The target is NAC domain-containing protein 72-like from Cucurbita, with the sequence: MDSHDCPLLPVGVRFKPTDPQLLQYLHWKIHGQPYFKRAVLDCDLYGEMEPWEIWLRFGGIDGEHLYFFTKLKRSTNNSGRLSAHINRKVGLANGTWSGENSASPIFATKTDNTIIGYCKRFRYENVQLPERHGEWIMHEYSLHQDSIQQAVDLDYVLCRFKKNERLKRKLQKDLEEQQHSKRRMTT

The starting design is a 68-residue minibinder: MSDDERVRAEAIELIDALRGYGFELDEDEVVEWLRLALRGEYERLTEVEREFVRIYRRVAKAQAAQRQ

Predicted complex (target, then binder):
Amino acid sequence: MDSHDCPLLPVGVRFKPTDPQLLQYLHWKIHGQPYFKRAVLDCDLYGEMEPWEIWLRFGGIDGEHLYFFTKLKRSTNNSGRLSAHINRKVGLANGTWSGENSASPIFATKTDNTIIGYCKRFRYENVQLPERHGEWIMHEYSLHQDSIQQAVDLDYVLCRFKKNERLKRKLQKDLEEQQHSKRRMTT
Amino acid sequence: MSDDERVRAEAIELIDALRGYGFELDEDEVVEWLRLALRGEYERLTEVEREFVRIYRRVAKAQAAQRQ
Repeated sequence: MDSHDCPLLPVGVRFKPTDPQLLQYLHWKIHGQPYFKRAVLDCDLYGEMEPWEIWLRFGGIDGEHLYFFTKLKRSTNNSGRLSAHINRKVGLANGTWSGENSASPIFATKTDNTIIGYCKRFRYENVQLPERHGEWIMHEYSLHQDSIQQAVDLDYVLCRFKKNERLKRKLQKDLEEQQHSKRRMTT
Repeated sequence: MSDDERVRAEAIELIDALRGYGFELDEDEVVEWLRLALRGEYERLTEVEREFVRIYRRVAKAQAAQRQ
């Protein structure tokens, strides 16, 4: 596959959407309306692909984000009814997207208190793979029910996906300190 | 108005339209895309660049119809 050789956007073009713009993309997706398909792709972030496999497959670039539409996976309780619990397992090696805080509301504008959606932050966690634990950050965007005027599939979300640059910088520093302590370097 | 000045005015309109879709574009790149499109040299544009030009034409057509 040639996914790592296909840049999504040409030189001089950056996709820098605001949170309301991301919700607008999600609205277009849910209502079957046209949108710029290379900006937000379809990928199951709660599926069998590991986060690093997704990153490579879709041409992730350090310091940038990838954006995906994903459908939430609801559990079924013992009575056979759909639970409010969302299954956020990822990959085949016991990884999860673990939530760190409550959902943050997104407002239509900075001066308008109308809530149009929510953003939840998740971190990839896998205690069985310590070299991968914490490497990935994902923000999950959902529409507010009141901002939807037709019966649509509310289980679609938009996910903003990136490497955890804070952890990457820490690991880089630790390697540099280890090399310095092993070797006496003169200027 | 020279053709170069006309193309740059159209490039500014395209950049403004695409900002509404979350994109930030360089003016010189857009000018080149529009020059190629006006010459009919679409094979020299990437598929993404052609898609941006289509978005602009849709917006310009809608604005022209509104003024009629």

The site combines an exposed strand edge with a hydrophobic patch. Binder residues G22, E24 and D26 form backbone hydrogen bonds with target K16, R14 and G12, respectively. Alongside, the binder's short strand and its second and third helices cover a surface built from target L9, P10, V13, F15 and F36, while binder residues 19 to 21 meet a target helix bearing Q21, Y25 and W28. All structures and binding effects here are computed, not measured. Each mutant changes the parent, the best binder so far.

The first mutant combines F23I and E24S. In the parent, F23 rests against target L9, F15 and F36, and E24 lies along target K16. For this variant, the predicted affinity declines. S24 keeps the backbone bond but loses K16, I23 reaches only F36, and binder V48 loses F36. The smaller side chains probably cover the site less fully.

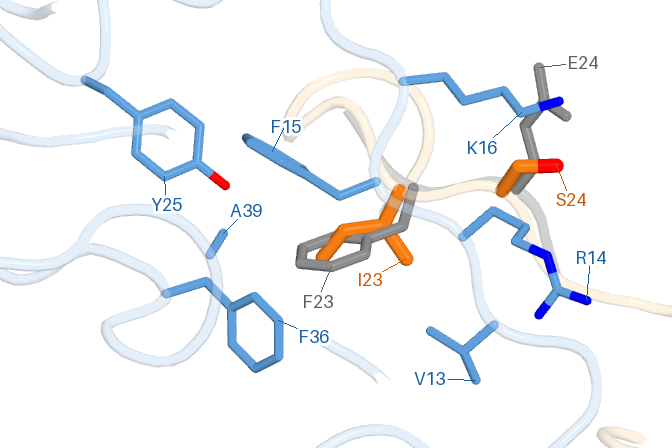
F23I and E24S near target R14, F15, K16 and F36, with old side chains gray, new ones orange and target residues blue. Here and below, any dashes link polar atoms that lie close in one sampled model; the text follows the consensus of the predictions, so the two can differ.

G22N and E51P replace the glycine paired with target K16 and a helical glutamate touching target F36. This binder is predicted to underperform the parent by a wide margin. No reliable bound structure emerges. Crowding at position 22 or a proline disturbing the third helix could each be responsible.

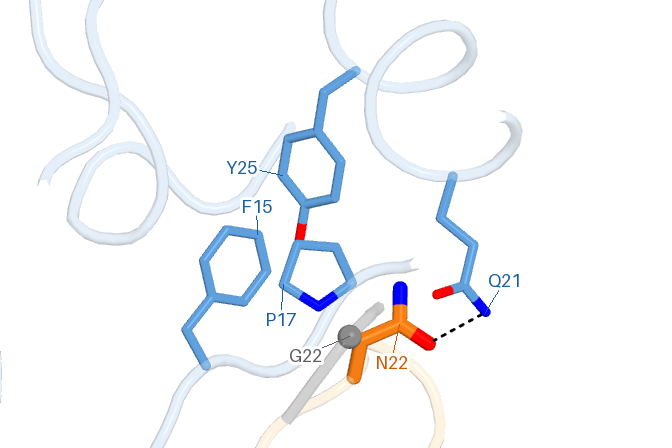
G22N near target F15, P17, Q21 and Y25.

F23Q puts an amide in place of the ring that contacts target L9, F15 and F36. The variant is expected to lose much of its affinity. Its placement on the target becomes uncertain, plausibly because a polar group is costly to bury among hydrophobic side chains.

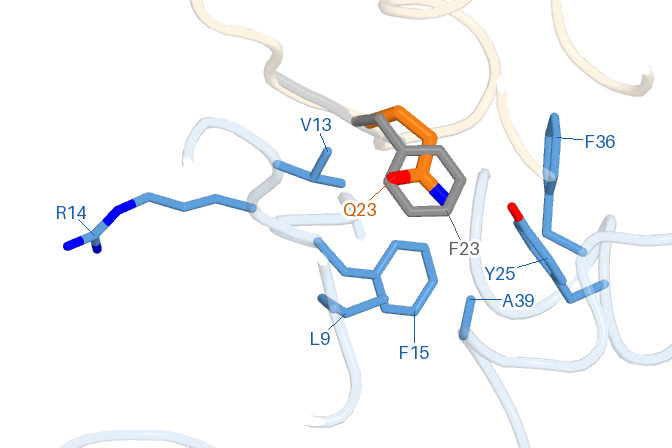
F23Q among target L9, V13, F15 and F36.

R19Y and E24K alter two residues whose backbones bond to target Q21 and R14, respectively. The computed affinity falls. Both bonds survive, but binder G20 loses its bond to target Q21 and binder V48 leaves target F36. A lysine beside the target's positive R14 and K16 may be unfavorable, although the two changes are not separated.

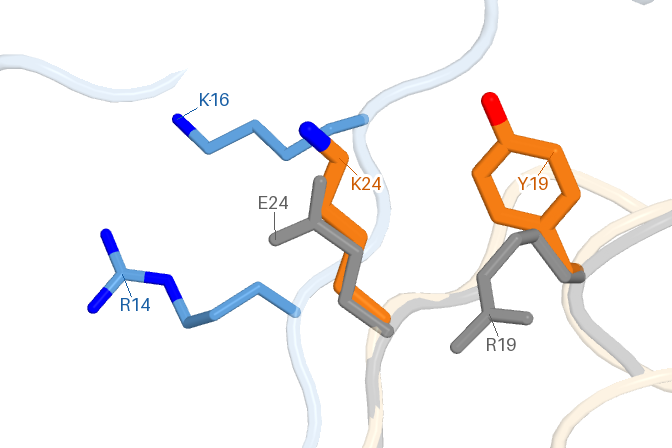
E24K and R19Y, with target R14 and K16.

R19L changes only the arginine whose backbone bonds to target Q21. The modelled binder roughly matches the parent, which is retained. The bond persists, binder F23 adds target V13 and A39, binder E29 reaches target G12, and binder W33 loses V13. The arginine side chain appears dispensable, as suits a backbone interaction.

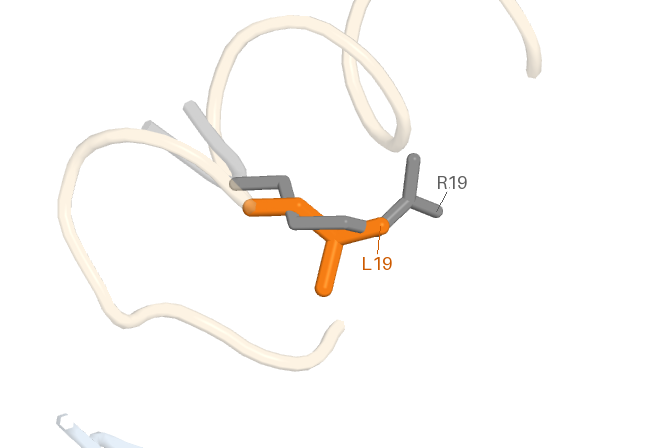
R19L, with no target residue close enough to be drawn.

G22D adds an acidic side chain where the binder pairs with target K16. The variant is predicted to lose affinity sharply. It has no well-defined binding mode. This single change suggests that the position needs glycine, either for its small size or for backbone angles that other residues adopt poorly.

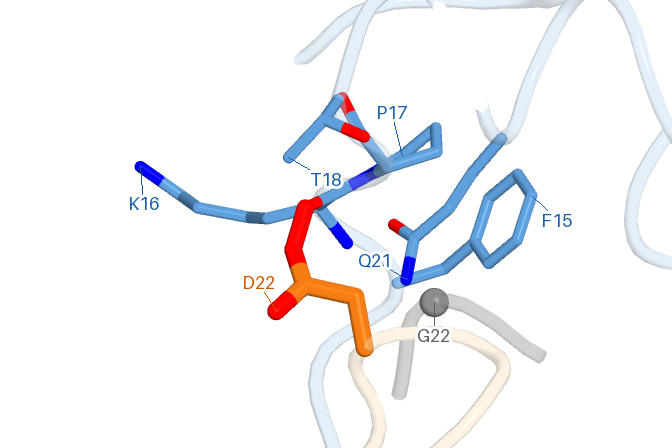
G22D beside target F15, K16, P17 and Q21.

Y21I, G22M, E24Y and V48I come together. Binder Y21 contacts target Y25 and W28, G22 and E24 pair with the target backbone, and V48 touches target P10, F36 and R38. The computed affinity drops steeply. The complex cannot be modelled with confidence; losing the glycine may be enough, so little can be said of the other changes.

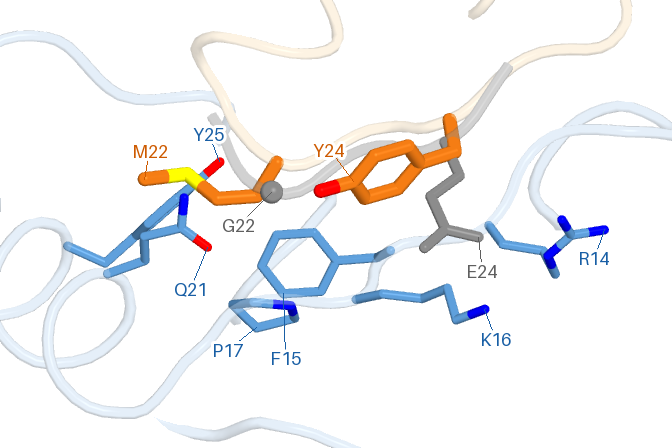
G22M and E24Y near target R14, F15, K16 and Q21.

F23W enlarges the ring lying against target L9, F15 and F36. The binder with F23W is predicted to outbind the parent and takes its place. Tryptophan keeps those partners and adds target V13, R14 and A39. Target F36 now meets binder L18 and Y21 while losing V48 and E51. The broader indole probably fills the hydrophobic patch better, consistent with the predicted losses for the mutants bearing isoleucine or glutamine.

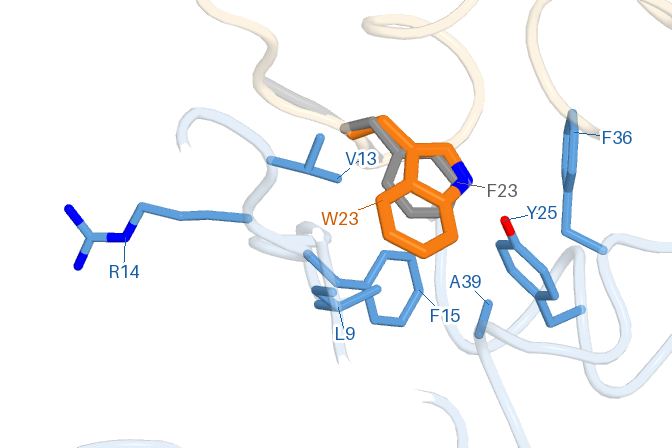
F23W among target L9, V13, R14, F15, F36 and A39.

L25M and W33F exchange a leucine that grazes target G12 and V13 and a tryptophan resting on V13. The variant is expected to keep about the parent's affinity and is not carried forward. Both new residues contact V13, F33 adds target P10, and binder W23 bonds to target Y25, but binder L18 and Y21 leave target F36. Gains and losses seem to balance.

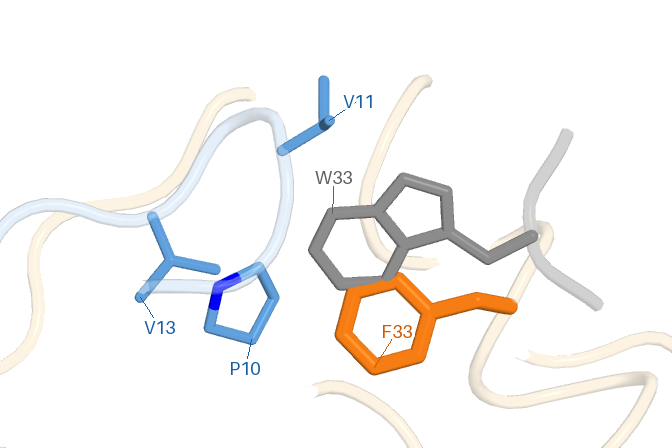
W33F beside target P10, V11 and V13.

The next mutant carries G20P, T46S, E47D and V48T. Binder G20 bonds through its backbone to target Q21, T46 and E47 skim target P10 and R38, respectively, and V48 contacts both. The predicted affinity improves, and all four changes enter the parent. P20 keeps the bond, S46 and T48 stay by P10, and D47 and T48 lack the R38 contacts. These contacts do not explain the gain. Proline may hold the loop in its bound shape, but its effect is not isolated.

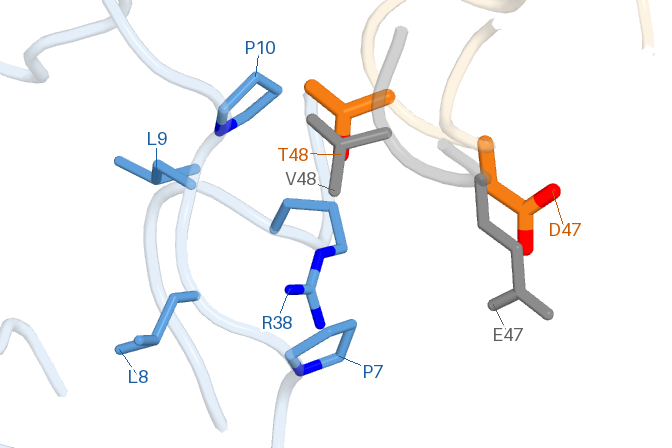
V48T and E47D near target L9, P10 and R38.

R19A, E24Q, L25K and S46E change residues that bond to target Q21 and R14, cover target V13 and brush target P10, respectively. This binder is computed to fall far short of the parent. The backbone bonds remain, but binder K25 and W33 lose V13, E46 leaves P10, and binder L18 and Y21 lose target F36. A few new contacts form elsewhere. Placing a charge beside the nonpolar V13 is a plausible contributor.

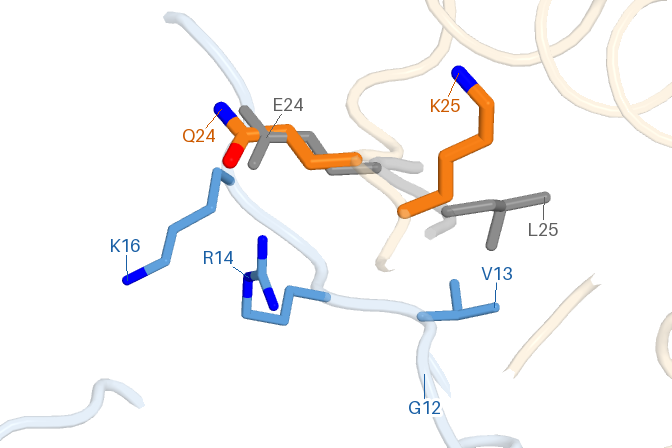
E24Q and L25K along target G12, V13, R14 and K16.

D4E and I55Y change an aspartate with no lasting target contact and an isoleucine touching target F36. The variant is predicted to gain affinity and becomes the parent. E4 stays out of contact, while Y55 lies against F36. Packing between the two aromatic rings is the likelier cause, although D4E may contribute.

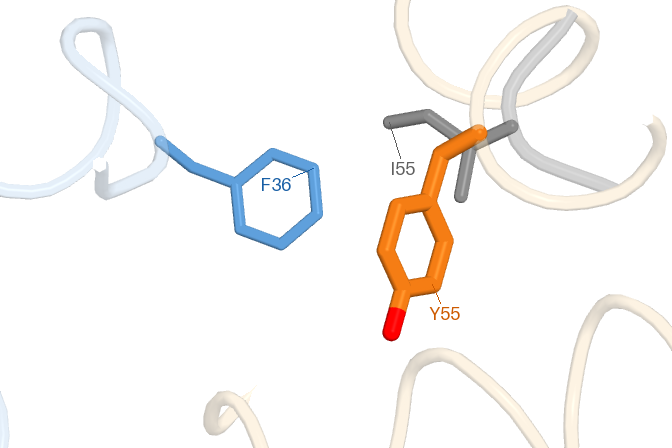
I55Y beside target F36.

R19P introduces proline at the end of the first helix, where the backbone bonds to target Q21. The modelled affinity declines. The bond holds and the binder's second helix gains contacts with target P10 and G12, but binder L18 and Y21 lose target F36. Since leucine is tolerated here, proline probably acts by distorting the backbone.

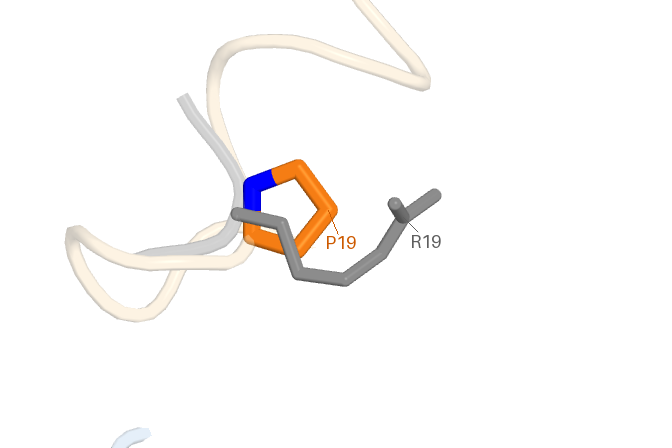
R19P, with no target residue near enough to show.

L18M, G22N, E51I and F52Y replace the glycine paired with target K16 and three residues around target F36, with F52 also touching target V13. This binder is predicted to perform far below the parent. No dependable complex results, as with every earlier replacement of G22, so the other changes cannot be judged separately.

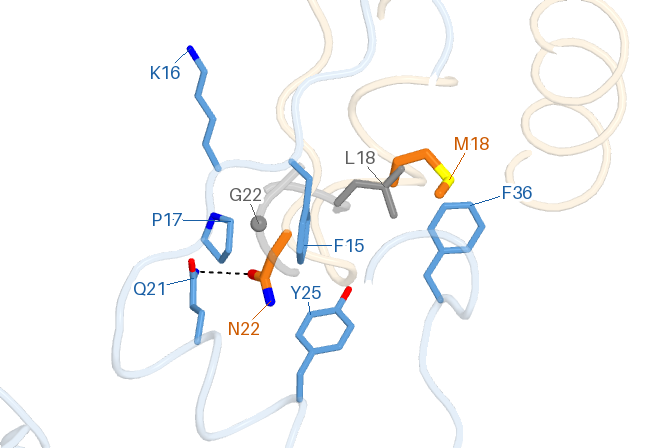
G22N and L18M near target F15, K16, Q21 and F36.

Y21R, L25Q, E49K and F52Q are made together. Binder Y21 contacts target Y25, W28 and F36; L25 and F52 cover target V13, with F52 also on F36; and E49 touches target P10. The variant is expected to lose a great deal of affinity. Its binding mode is unresolved, probably because polar groups replace much of the binder's hydrophobic face.

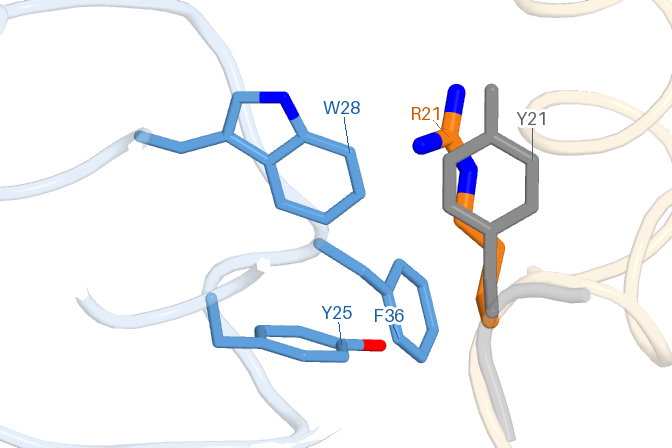
Y21R near target Y25, W28 and F36.

Y55M swaps the ring against target F36 for a flexible side chain. The predicted affinity decreases. M55 still touches F36, and binder E51 gains a salt bridge to target R38. Together with the earlier isoleucine result, this suggests a preference for an aromatic ring at position 55.

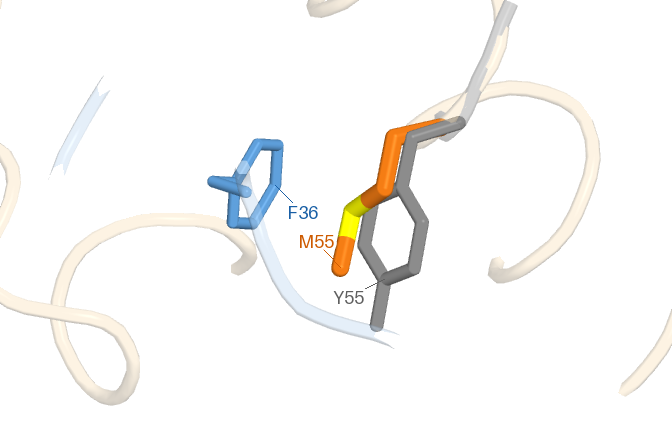
Y55M beside target F36.

P20I, G22R, E24D and L25Y alter the segment that bonds to target Q21, K16 and R14 and covers target V13. The binder is computed to underperform the parent severely. It cannot be placed reliably on the target. Loss of the glycine is again a likely cause, though not the only possible one.

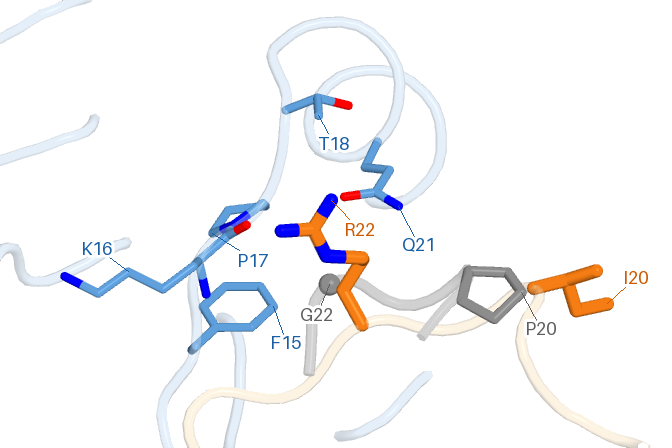
G22R and P20I, laid onto the parent's pose, near target F15, K16, P17 and Q21.

The best design carries D4E, G20P, F23W, T46S, E47D, V48T and I55Y. Its interface is modelled with confidence, and it is predicted to bind far better than the starting design. Its sequence is: MSDEERVRAEAIELIDALRPYGWELDEDEVVEWLRLALRGEYERLSDTEREFVRYYRRVAKAQAAQRQ

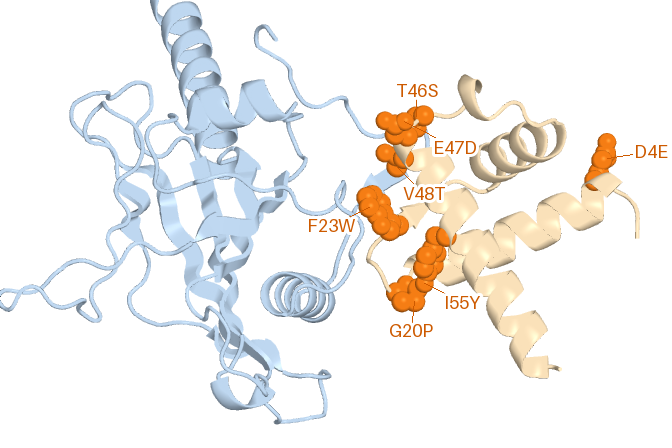
The final complex, with the target pale blue, the binder pale orange and side chains that differ from the start as orange spheres.

The predictions favor a binder that pairs its backbone with target G12, R14 and K16 and covers the neighboring hydrophobic patch. On the binder, they call for glycine at 22, a large aromatic at 23, with tryptophan the best tried, and tyrosine at 55 against target F36. Binder Y21 and F52 complete this face, although they are changed only alongside other residues. Positions 25 and 33 appear to accept different hydrophobic side chains over target V13, and proline at 20 belongs to a favorable combination. The predictions disfavor a side chain at 22, a smaller or polar residue at 23, proline at 19 and, less certainly, charged or polar replacements at 21, 25 and 52.